# Nanobody recognition of an ASCH domain-containing protein

The target is an ASCH domain-containing protein from the Terrabacteria group.

Target sequence: MVAINFKAQFADAVASGKKRQTIRKRSKKTPSPGQTLQLYTGQRTKSSRLLKEMTCLTVQDVVITDDSLIDELVLTLDGKRSLFTEARAIALADGFDSLASMRDFFKDLYGLPFEGVLIRW

Starting nanobody, numbered sequentially along the chain: QVQLQESGGGLVEAGGSLRLSCLGSGLISSIIIYGWFRQAPGKEREFVASIYGGNGTTNYADSVKGRFTISRDNAKNTVYLQMSSLKPEDTAVYYCAGFSLVVPDVWGQGTQVTVSS

All structures and binding effects described here are predicted rather than measured.

## Round 1: L101R

Binder L101, in CDR3, rests against A93 in a target helix. The predicted effect of L101R on binding is neutral, and leucine stays. The arginine only grazes target A89 and A93, suggesting that the leucine's contact contributes modestly.

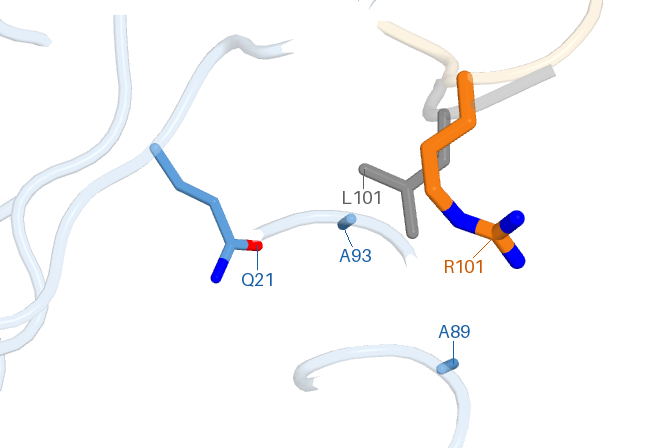
L101R near target Q21, A89 and A93, with the old side chain gray, the new one orange and target residues blue. In every panel, a dashed line is a polar contact in that particular model; the text follows the consensus of the predictions, so the two can differ.

## Round 2: S50K and Y52M

In CDR2, S50 hydrogen-bonds to the backbone of target L57. Binder Y52 lies against target Q60, L77, E86 and R120, hydrogen-bonding to the last two.

The computed verdict on S50K with Y52M is greatly reduced binding. No reliable complex emerges. Lysine may be too long for the serine's site, and methionine lacks tyrosine's ring and hydroxyl; either could be responsible.

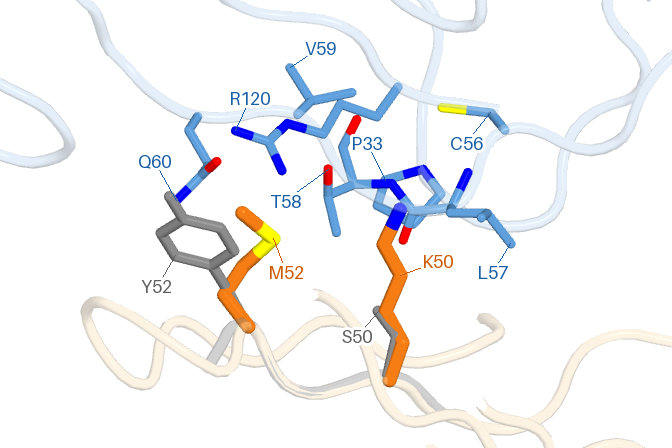
S50K and Y52M overlaid on the earlier pose, near target L57, Q60 and R120.

## Round 3: T57R

T57, in CDR2, hydrogen-bonds to D78 in a target loop. Computed against the working design, T57R is positive for binding and is carried forward.

The arginine forms a salt bridge with target D78, leans on Q60 and D78, and hydrogen-bonds to the V59 backbone. Greater reach and a complementary charge probably explain the gain.

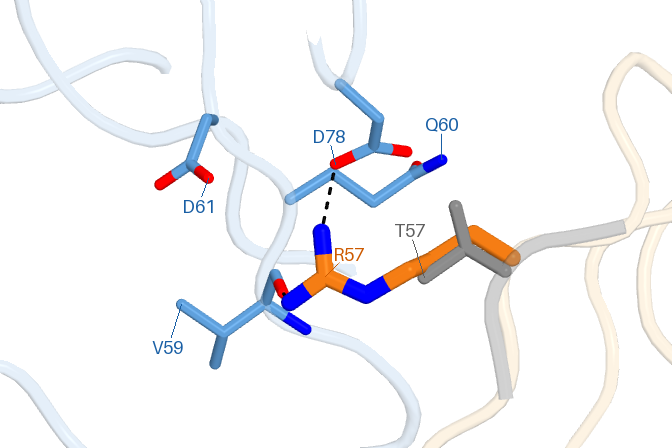
T57R beside target V59, Q60, D61 and D78.

## Round 4: S50A and L101V

Binder S50 bonds to the target's L57 backbone, while binder L101 touches target A93. The S50A/L101V variant's predicted affinity decreases sharply, and its placement becomes uncertain. Alanine removes a hydrogen-bonding hydroxyl and valine shortens the reach toward the helix, but their effects cannot be separated.

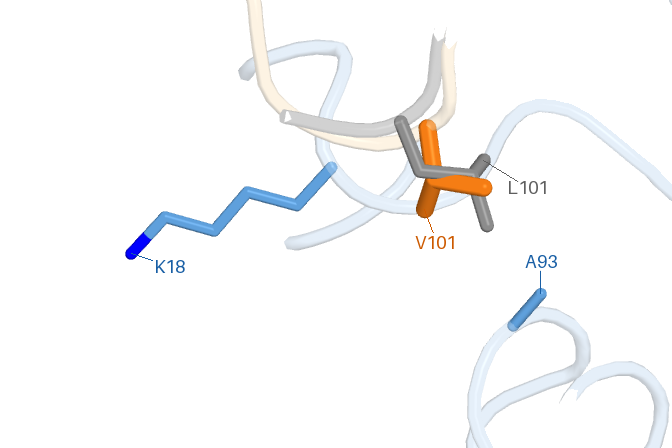
L101V overlaid on the earlier pose, near target K18 and A93.

## Round 5: S50Q

This round changes only binder S50, the partner of the target's L57 backbone. Carrying S50Q, the binder is predicted to bind far worse than the working design, with no dependable docking arrangement.

Glutamine can hydrogen-bond, so polarity alone seems insufficient. Together with the lysine and alanine variants, this suggests a need for a short side chain with a well-placed hydroxyl.

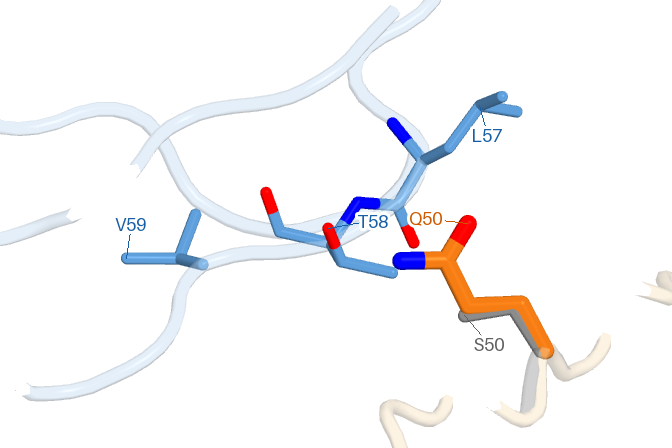
S50Q overlaid on the earlier pose, near target L57, T58 and V59.

## Round 6: R57H and V102T

Binder R57 pairs with target D78 and touches Q60 and the V59 backbone; V102, in CDR3, has no lasting target contact. The modelled effect of R57H with V102T is positive, and both join the working design.

Histidine keeps the same partners, with a hydrogen bond to D78 replacing the salt bridge. Binder T102 makes no stable contact either. The contacts do not explain the gain, and neither change can be credited alone.

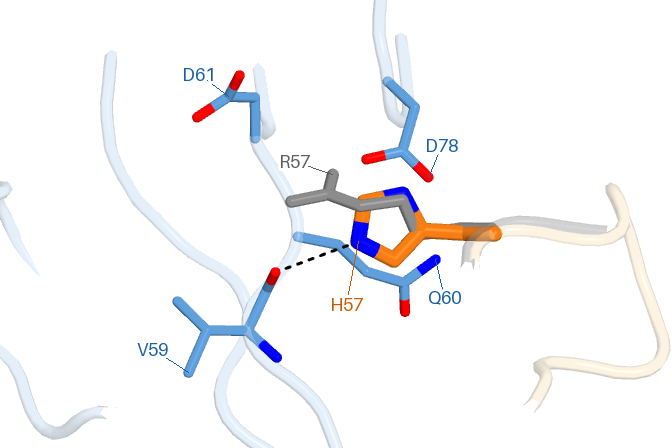
R57H beside target V59, Q60, D61 and D78.

## Round 7: Y52R and N59E

Binder Y52 sits against target Q60, L77 and R120 and hydrogen-bonds to E86. N59, also in CDR2, touches target P33 and T58 and bonds to the V59 backbone.

The predicted verdict on Y52R with N59E is much weaker binding, without a credible complex. Arginine would bring positive charge near target R120, while glutamate cannot donate a side-chain hydrogen bond as asparagine can. Either might disrupt the fit.

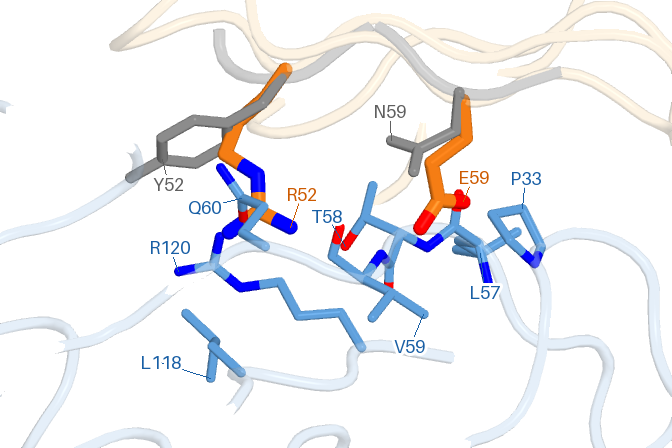
Y52R and N59E overlaid on the earlier pose, near target P33, T58, V59, Q60 and R120.

## Round 8: G53T

G53, in CDR2, has no persistent contact with the target. Against the working design, G53T computes as positive for binding and is kept. Threonine adds no steady contact, so any explanation is indirect: replacing flexible glycine may help the loop hold its binding shape.

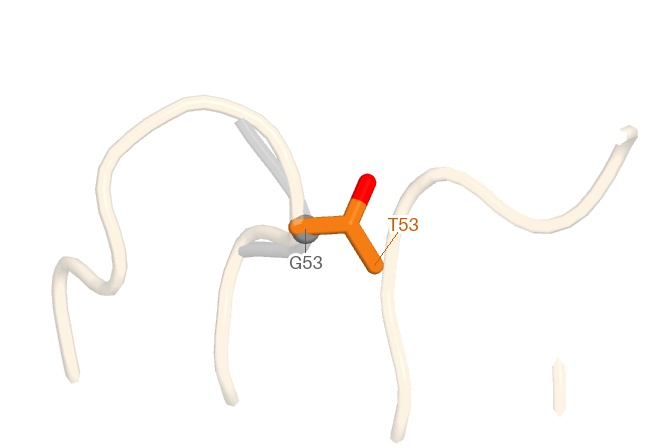
G53T, with no target residue close enough to be drawn.

## Round 9: I32N and L101R

I32, in CDR1, brushes target R120, and binder L101 meets target A93. The I32N/L101R variant's expected affinity falls steeply, and no trustworthy pose is found.

L101R was tolerated in an earlier design, which casts suspicion on replacing hydrophobic isoleucine with polar asparagine. I32N is not tested alone, however.

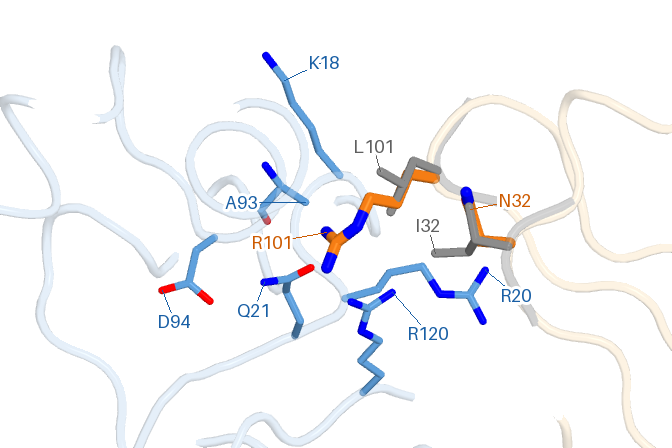
I32N and L101R overlaid on the earlier pose, near target R20, A93 and R120.

## Round 10: I33A and S100G

I33, in CDR1, nestles against target strand residues L57, T58 and R120. S100, in CDR3, lightly touches target R20. Carrying I33A and S100G, the binder is predicted to bind much worse than the working design.

It docks differently, with A33 just reaching target T58 and the G100 backbone hydrogen-bonding to target R120. Lost hydrophobic bulk or added loop flexibility could be the cause.

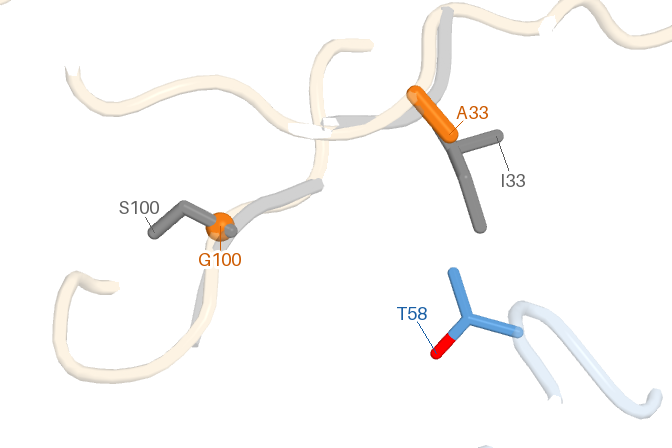
I33A and S100G near target T58, with the earlier binder overlaid on the variant's pose.

## Round 11: V103G

V103, in CDR3, makes no sustained target contact. The computed effect of V103G is neutral, and valine is retained. Glycine makes none either, but binder L101 loses its packing against target A93, again suggesting that this contact is dispensable.

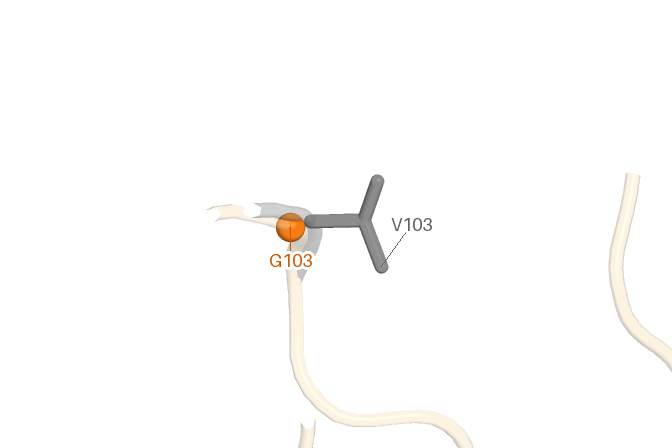
V103G, with no target residue near enough to be shown.

## Round 12: N59H

Binder N59 touches target P33 and T58 and hydrogen-bonds to the V59 backbone. The predicted verdict on N59H is essentially unchanged binding, so the working design stands.

Histidine preserves these interactions and adds packing against V59. Meanwhile, binder H57 loses its hydrogen bonds to target V59 and D78 and its contact with Q60. Gains and losses plausibly cancel.

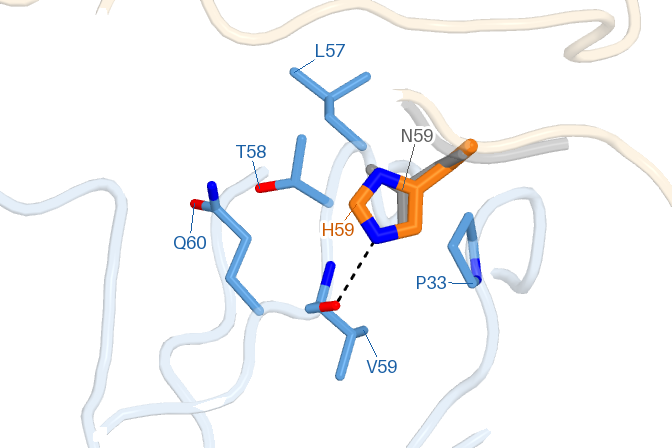
N59H beside target P33, T58, V59 and Q60.

## Round 13: H57R and N59H

Binder H57 engages target V59, Q60 and D78, while binder N59 engages target P33, T58 and V59. Computed against the working design, H57R with N59H is positive for binding, and both are carried forward.

H59 packs against target P33, T58 and V59 and bonds to the V59 backbone. R57 forms a salt bridge with target D78, and binder I32 settles against target R120. Since N59H alone was neutral, arginine appears to be the better neighbor for H59, perhaps because it can hold D78 while leaving V59 to the histidine.

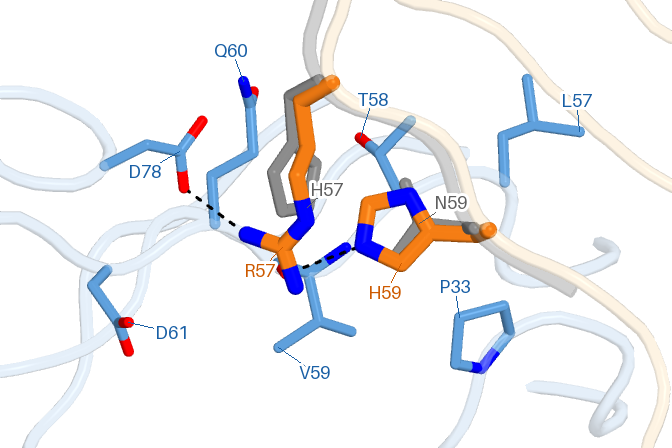
H57R and N59H beside target P33, T58, V59, Q60 and D78.

## Round 14: I33A

Binder I33, which lies against target L57, T58 and R120, is now changed alone. The I33A variant's modelled affinity decreases greatly.

Alanine scarcely reaches T58, and the binder shifts. Its S50 loses the bond to target L57, its I32 leaves target R120, and its Y52 trades target Q60 for T58 and V59. Binder L101 picks up target I90, evidently without compensating. Isoleucine's bulk probably keeps the surrounding contacts aligned.

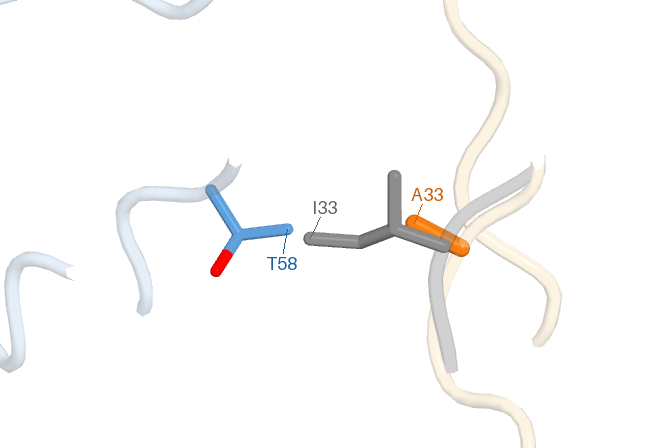
I33A near target T58, with the earlier binder overlaid on the variant's pose.

## Round 15: G54S and D105S

G54, in CDR2, grazes target E86, and D105, in CDR3, forms a salt bridge with target R20. Carrying G54S and D105S, the binder is expected to bind far worse than the working design, and its position is unresolved. Losing the charge pair is a plausible cause, though serine at 54 could also strain or crowd the loop.

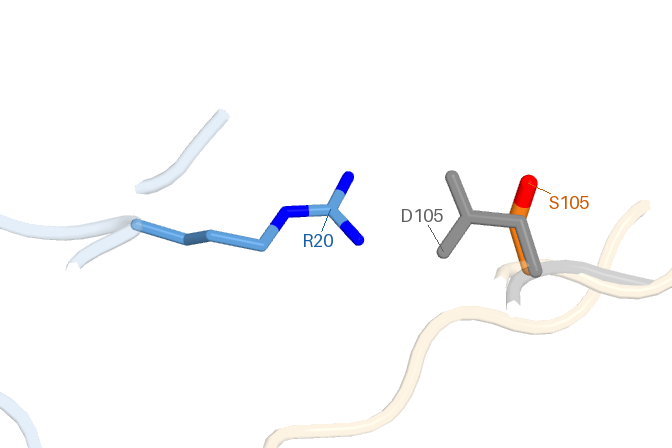
D105S overlaid on the earlier pose, near target R20.

## Round 16: H59T and L101W

Binder H59 contacts target P33, T58 and V59, and binder L101 contacts target A93. The predicted effect of H59T with L101W is negative, and neither is kept.

Threonine retains only P33, while tryptophan lies against target R20 and R120 instead of A93. Binder R57 regains target Q60, but binder I32 and I33 lose target R120 and T58, respectively. A looser grip on the strands may explain the decline, with either change contributing.

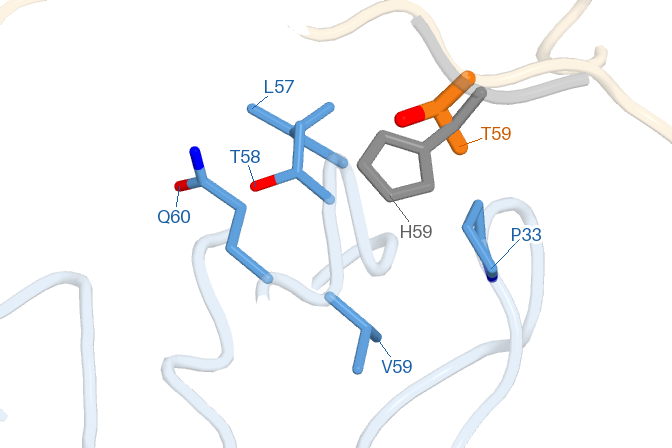
H59T beside target P33, T58, V59 and Q60.

## What the target wants from a binder

The best design comes from round 13 and carries G53T, T57R, N59H and V102T. It has a confidently modelled interface and is predicted to bind far better than the starting nanobody.

Final sequence: QVQLQESGGGLVEAGGSLRLSCLGSGLISSIIIYGWFRQAPGKEREFVASIYTGNGRTHYADSVKGRFTISRDNAKNTVYLQMSSLKPEDTAVYYCAGFSLTVPDVWGQGTQVTVSS

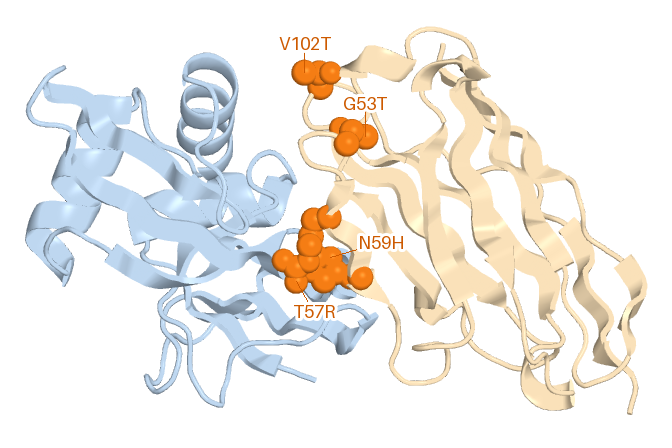
The final complex, with the target pale blue, the binder pale orange and side chains that differ from the start as orange spheres.

The predictions favor a close fit along the target strand from L57 to Q60. Binder position 33 needs hydrophobic bulk, and position 50 a small hydroxyl-bearing side chain facing the L57 backbone. At binder 59, histidine supplies packing and a backbone hydrogen bond, working best with arginine at 57 paired to target D78. Threonine at binder 53 helps without steady contact.

Binder Y52, I32 and D105 appear worth preserving for aromatic packing, hydrophobic contact and charge pairing, respectively, although each was changed only alongside another residue. Binder F47, N55 and F99 also meet the target but remain untested, while positions 101 and 103 tolerate some variation.

Above all, the predictions argue against shrinking binder I33 or lengthening S50. They also discourage judging positions 57 and 59 separately, since a contact gained by one can be lost by the other.